Designing a minibinder against a Prevotella HigB family toxin

The site on this type II toxin-antitoxin system HigB family toxin from Prevotella mixes oily side chains with charges of both signs, mostly on helices. A binder has to cover the nonpolar surface without stranding polar groups away from water. The starting design is an 82-residue minibinder.

Target sequence: MQIIFKDKIDTFIEREEDKDIATLMRMWLRLVEAKDWHGAGELKADFNDIGIFAGRIYLFGFLNSTYAIATRIHFSTRQVFVLAVGKAKEVISKITSF

Starting binder sequence: MSEKRFKKKLSALLSFLGKFTKNKEEFSKLKEKVKNSGLSEEEFIELLKEFAKNDSNAQILVEAFLEELEEEEEEEEEEEEQ

Every structure and binding effect here is a computed estimate, and nothing has been measured. Each trial is compared with the parent sequence, the best design up to that point. Substitutions are always in the binder.

Problem. What is the expected affinity change for K19Q+T21V?

Solution. An increase, so this becomes the parent sequence. Binder Lys19, in helix 1, lies against target Asp49 and hydrogen-bonds to the backbone of target Gly61; Gln19 rests on target Phe47. A neutral amide may be easier to bury there than a charge. Loop position 21 makes no lasting contact as Thr or Val, and neither substitution can be credited alone.

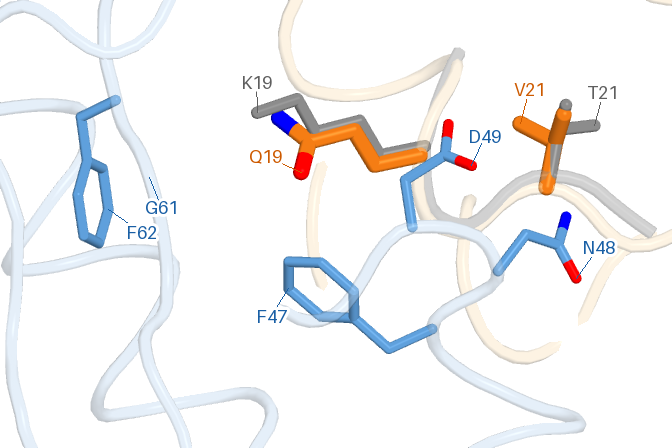
K19Q+T21V near target Phe47, Asp49 and Gly61, with old side chains gray, new ones orange and target residues blue. These views use one predicted model apiece and draw its polar contacts as dashes; a bond that most other predictions lack is treated as absent in the text.

Problem. Does predicted binding survive L61G+E68N intact?

Solution. No, it weakens sharply. In binder helix 4, Leu61 covers target Met27 and Leu31, whereas glycine only grazes Met27. Binder Asn68 hydrogen-bonds to target Thr23 but gives up the salt bridge from Glu68 to target Arg26. Either loss could matter, and glycine may also loosen the helix.

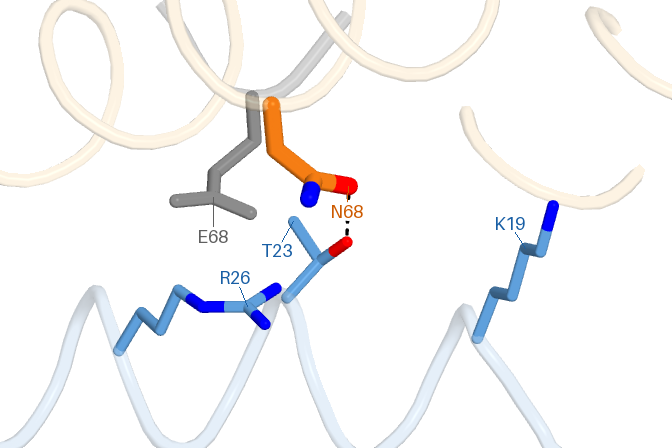
E68N beside target Thr23 and Arg26.

Problem. What does L13I+L61I do to the modelled strength of the complex?

Solution. It weakens it. Binder Ile13 still meets target Met27, but binder Ile61 hardly reaches that residue and leaves target Leu31. Isoleucine branches nearer the backbone than leucine, which may spoil the fit. The salt bridge from binder Lys8 to target Asp20 also disappears.

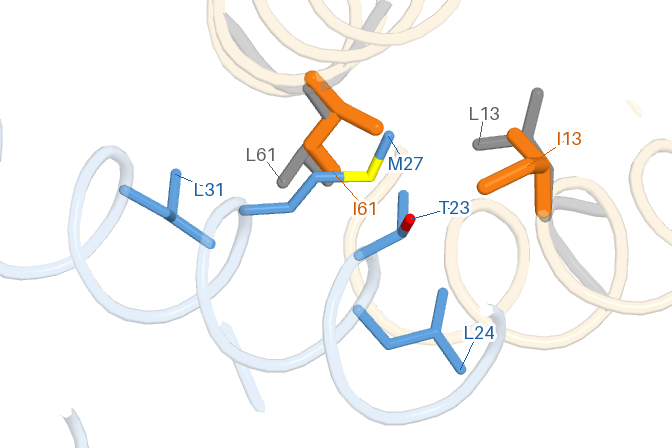
L13I+L61I with target Met27 and Leu31.

Problem. Is F20V+E71R predicted to bind more or less tightly than the parent sequence?

Solution. More tightly, and it is carried forward. Binder Val20 keeps target Phe47 but releases target Leu31, while binder Arg71 lies along target Arg26, a contact Glu71 lacks. Neighboring positive charges hardly explain a gain. Helix 1 may seat better, since binder Lys8 and Ala12 now rest against target Asp20 and Leu24, respectively.

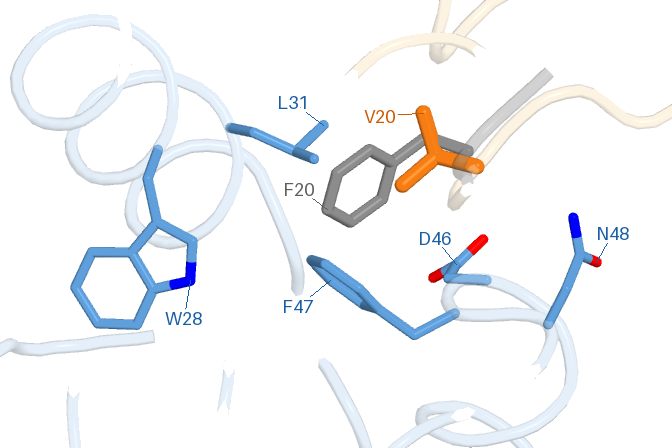
F20V near target Leu31 and Phe47.

Problem. How is affinity expected to change with F16M+F65L?

Solution. It falls steeply. Binder Phe16 nestles among target Leu24, Met27, Trp28, Phe47 and Phe62; methionine loses Leu24 and Phe62, perhaps for want of a broad, flat ring. Binder Leu65 still touches target Met27, as Phe65 does. Binder Lys8 and Lys9 also lose their salt bridges to target Asp20.

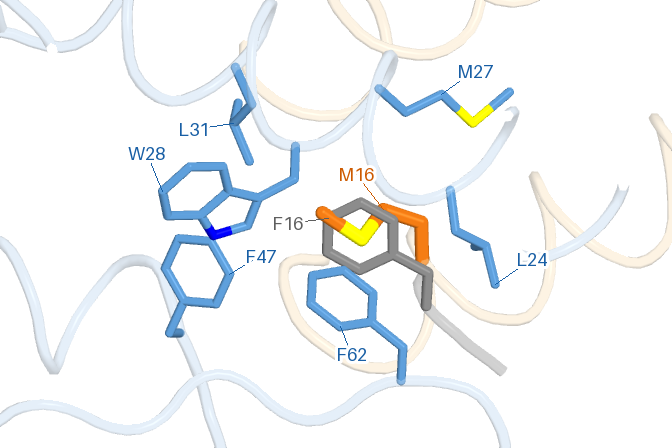
F16M among target Leu24, Met27, Trp28, Phe47 and Phe62.

Problem. Does computed binding hold up under N57R+E67Q?

Solution. No, it is much weaker. Binder Asn57 hydrogen-bonds to target Lys35 and Asp46; arginine forms a salt bridge with Asp46 but drops Lys35, whose charge it shares. Binder Gln67 reduces the salt bridge with target Arg30 to a hydrogen bond. The new ion pair apparently fails to repay these losses.

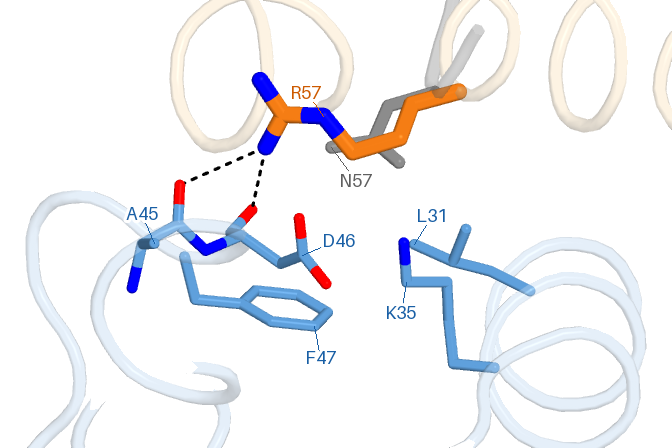
N57R near target Lys35 and Asp46.

Problem. What does G18A+E67D do to the predicted strength of the complex?

Solution. Nothing notable, so the parent sequence stays. Binder position 18 bonds to target Asn48 through its backbone, which alanine preserves. Binder Asp67, though shorter than glutamate, still pairs with target Arg30.

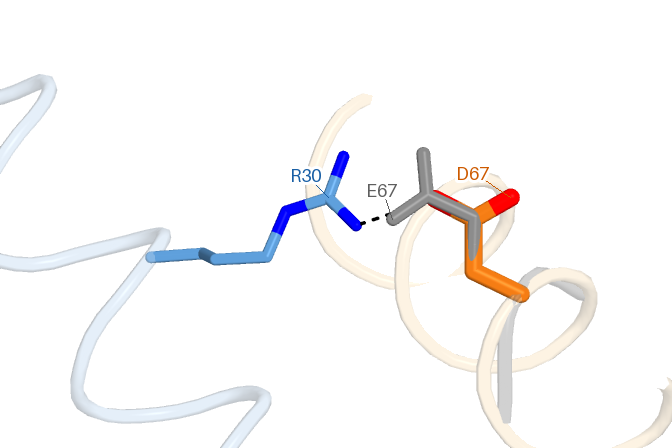
E67D with target Arg30.

Problem. Is F16A+E67D a stronger or weaker binder than the parent sequence in the model?

Solution. Weaker. Binder Ala16 only brushes target Leu24 and Met27, vacating the pocket the ring fills. Binder Asp67 keeps its salt bridge to target Arg30 and appears harmless in the previous trial, so the missing ring is the likelier cause.

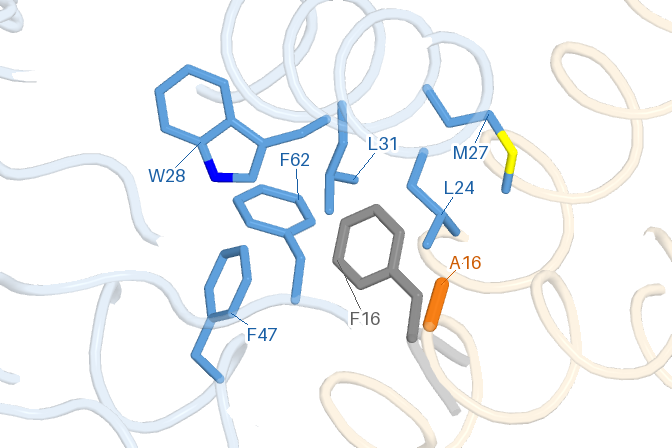
F16A facing target Leu24, Met27, Trp28, Phe47 and Phe62.

Problem. What affinity change is expected for K9E+R71N?

Solution. A large decrease. Binder Lys9 pairs with target Asp20 and hydrogen-bonds to target Thr23. Glutamate does neither and probably repels Asp20, which also loses its bridge to binder Lys8. Binder Asn71 gives up the contact with target Arg26.

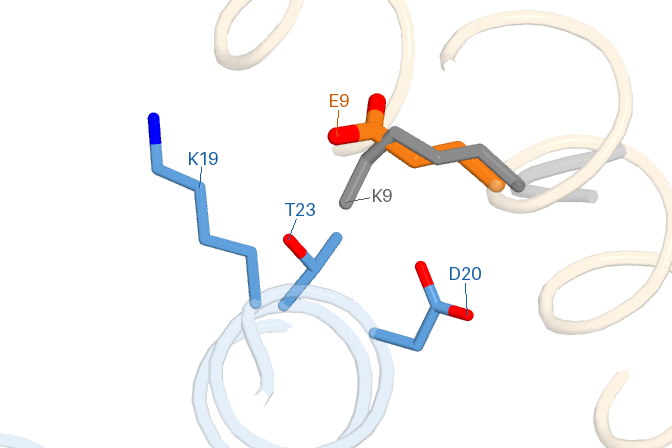
K9E near target Asp20 and Thr23.

Problem. Does predicted binding come through K9L+E75K intact?

Solution. No, it weakens. Binder Leu9 still leans on target Thr23 but can form neither a hydrogen bond nor a salt bridge. Binder Glu75 only skims target Lys19, and lysine in its place makes no lasting contact. The lost polar bonds at position 9 plausibly matter more.

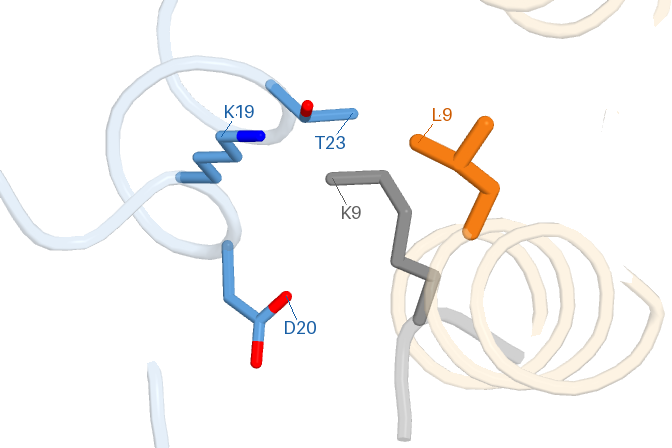
K9L near target Asp20 and Thr23.

Problem. What does N57G+I60Y do to the computed strength of the complex?

Solution. It lowers it. Binder Gly57 abandons target Leu31, Lys35 and Asp46. Binder Tyr60 keeps isoleucine's contacts with target Arg30 and Leu31 and adds Ala34, but binder Leu61 and Ala64 lose target Leu31 and Met27, respectively. Helix 4 may sit less snugly.

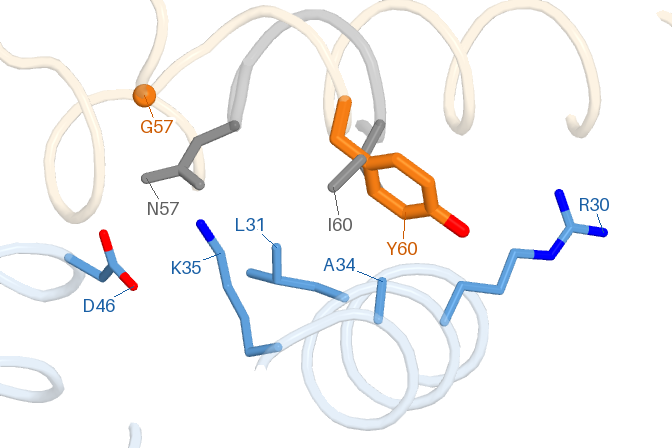
N57G+I60Y with target Arg30, Leu31, Ala34, Lys35 and Asp46.

Problem. Is A12V+F16Y expected to be a stronger or weaker binder than the parent sequence?

Solution. Weaker. Binder Val12 keeps target Leu24 and adds Asp20, but binder Tyr16 loses target Met27, Trp28 and Phe47. The hydroxyl may suit this oily pocket poorly, or the bulkier valine may displace the ring.

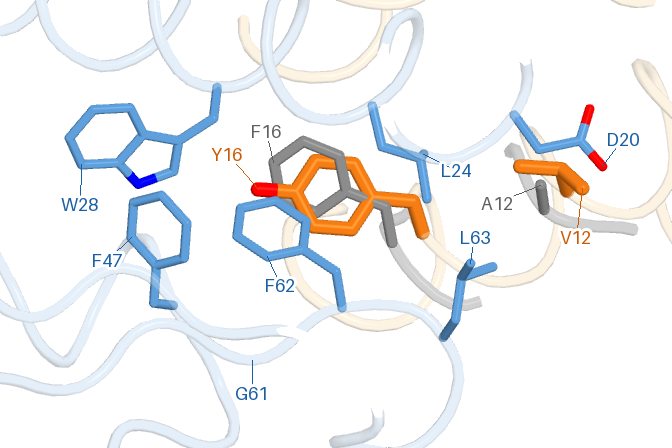
A12V+F16Y near target Asp20, Leu24, Trp28, Phe47 and Phe62.

Problem. What is the expected affinity change for L13G+E67D?

Solution. An increase, making this the parent sequence. Binder Leu13 rests on target Met27, while glycine scarcely meets it; binder Asp67 retains target Arg30. Binder Arg5 gains a salt bridge to target Asp20 as binder Lys9 loses one. E67D appears neutral earlier, hinting that less bulk at position 13 lets helix 1 settle, though the contacts offer no clear explanation.

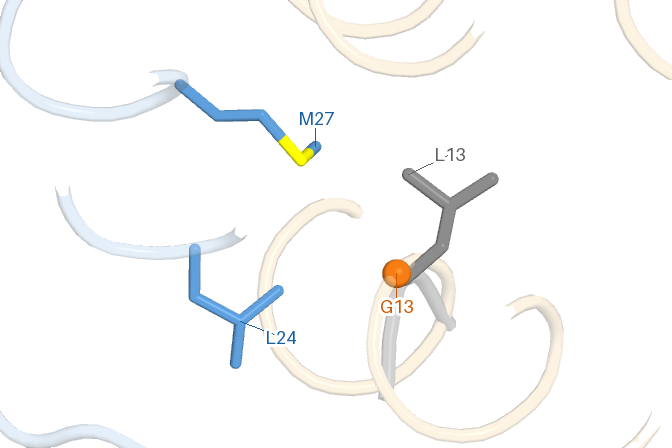
L13G near target Leu24 and Met27.

Problem. Does modelled binding survive A12L+S15E intact?

Solution. No, it drops greatly. Binder Leu12 adds target Leu24 to alanine's contact with Asp20, and binder Glu15, like serine, only grazes target Leu63. Binder Phe16 loses target Leu24 and Phe62, and binder Gly18 loses its bond to target Asn48, suggesting that added bulk pushes helix 1 out of place.

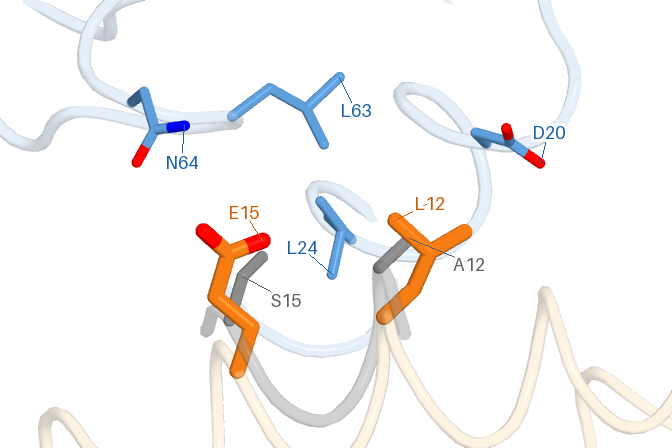
A12L+S15E near target Asp20, Leu24 and Leu63.

Problem. What does E63L+F65W do to the predicted strength of the complex?

Solution. It weakens it considerably. Binder Leu63 loses glutamate's faint contact with target Arg30. Binder Trp65 still meets target Met27, but hydrogen bonds from helix 1 to target Thr23 and Asn48 disappear. The larger ring may disturb how the binder's helices sit together.

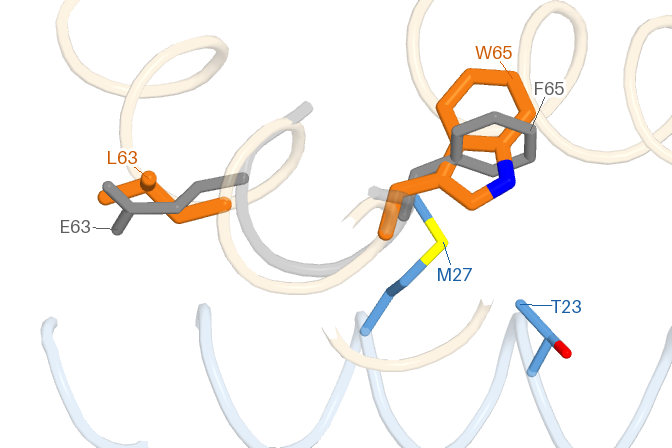
E63L+F65W with target Thr23 and Met27.

Problem. Is K24P+E63D predicted to be a stronger or weaker binder than the parent sequence?

Solution. Neither; it is about on par and is not kept. Binder Lys24, in helix 2, only brushes target Asn48, and proline loses that touch. Binder Asp63 stays as marginal to target Arg30 as glutamate. Both positions seem peripheral.

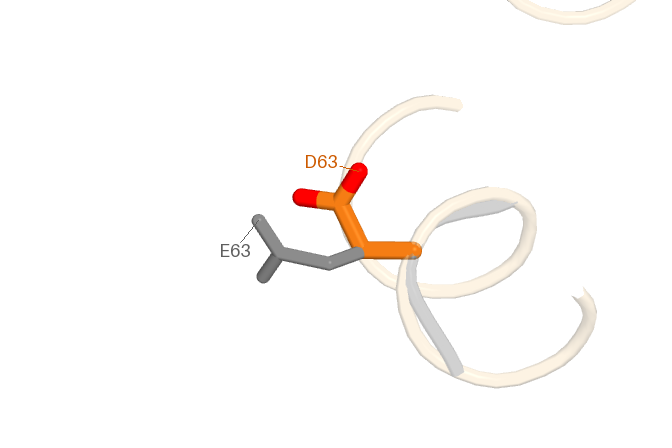
E63D, with no target residue near enough to be drawn.

Problem. How is affinity expected to change with A12L+G18A?

Solution. It decreases sharply. Binder Ala18 keeps the backbone bond to target Asn48. Binder Leu12 again reaches target Leu24, and binder Phe16 again loses target Phe62. Since G18A is tolerated in an earlier trial, crowding by leucine is the likelier cause.

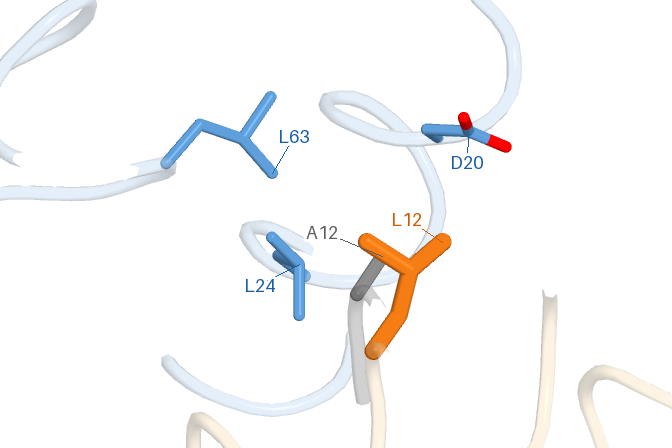
A12L near target Asp20, Leu24 and Leu63.

The best design overall carries L13G+K19Q+F20V+T21V+E67D+E71R. It is predicted to bind far better than the starting design, with a confidently modelled interface.

Final binder sequence: MSEKRFKKKLSAGLSFLGQVVKNKEEFSKLKEKVKNSGLSEEEFIELLKEFAKNDSNAQILVEAFLDELEREEEEEEEEEEQ

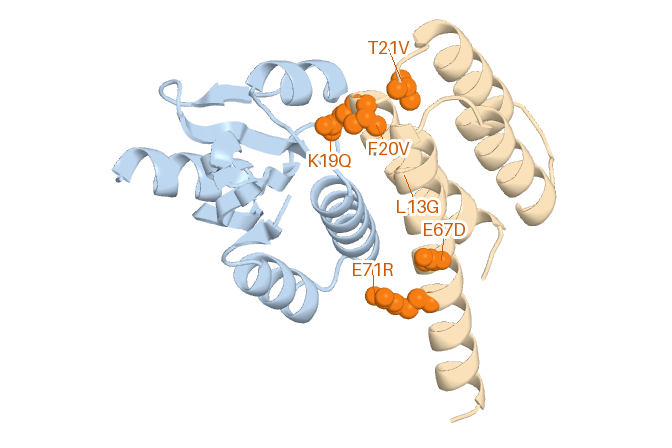
The final complex, with the target pale blue, the binder pale orange and side chains that differ from the start as orange spheres.

The predictions favor a nonpolar center: binder Phe16 in the pocket of target Leu24, Met27, Trp28, Phe47 and Phe62, with binder Ile60, Leu61, Ala64 and Phe65 covering target Met27 and Leu31 between them. They favor small residues at binder positions 12 and 13, and Gln19 and Val20 beside the target loop bearing Phe47 and Asn48.

Around that center, they favor positive side chains at binder positions 5, 8 and 9 near target Asp20 and Thr23, acids at 67 and 68 for target Arg30 and Arg26, and Asn57 between target Lys35 and Asp46. They disfavor variants that replace binder Phe16, Leu61 or Phe65, enlarge Ala12, or remove those polar partners. Because substitutions come in pairs, each single-position preference remains an inference.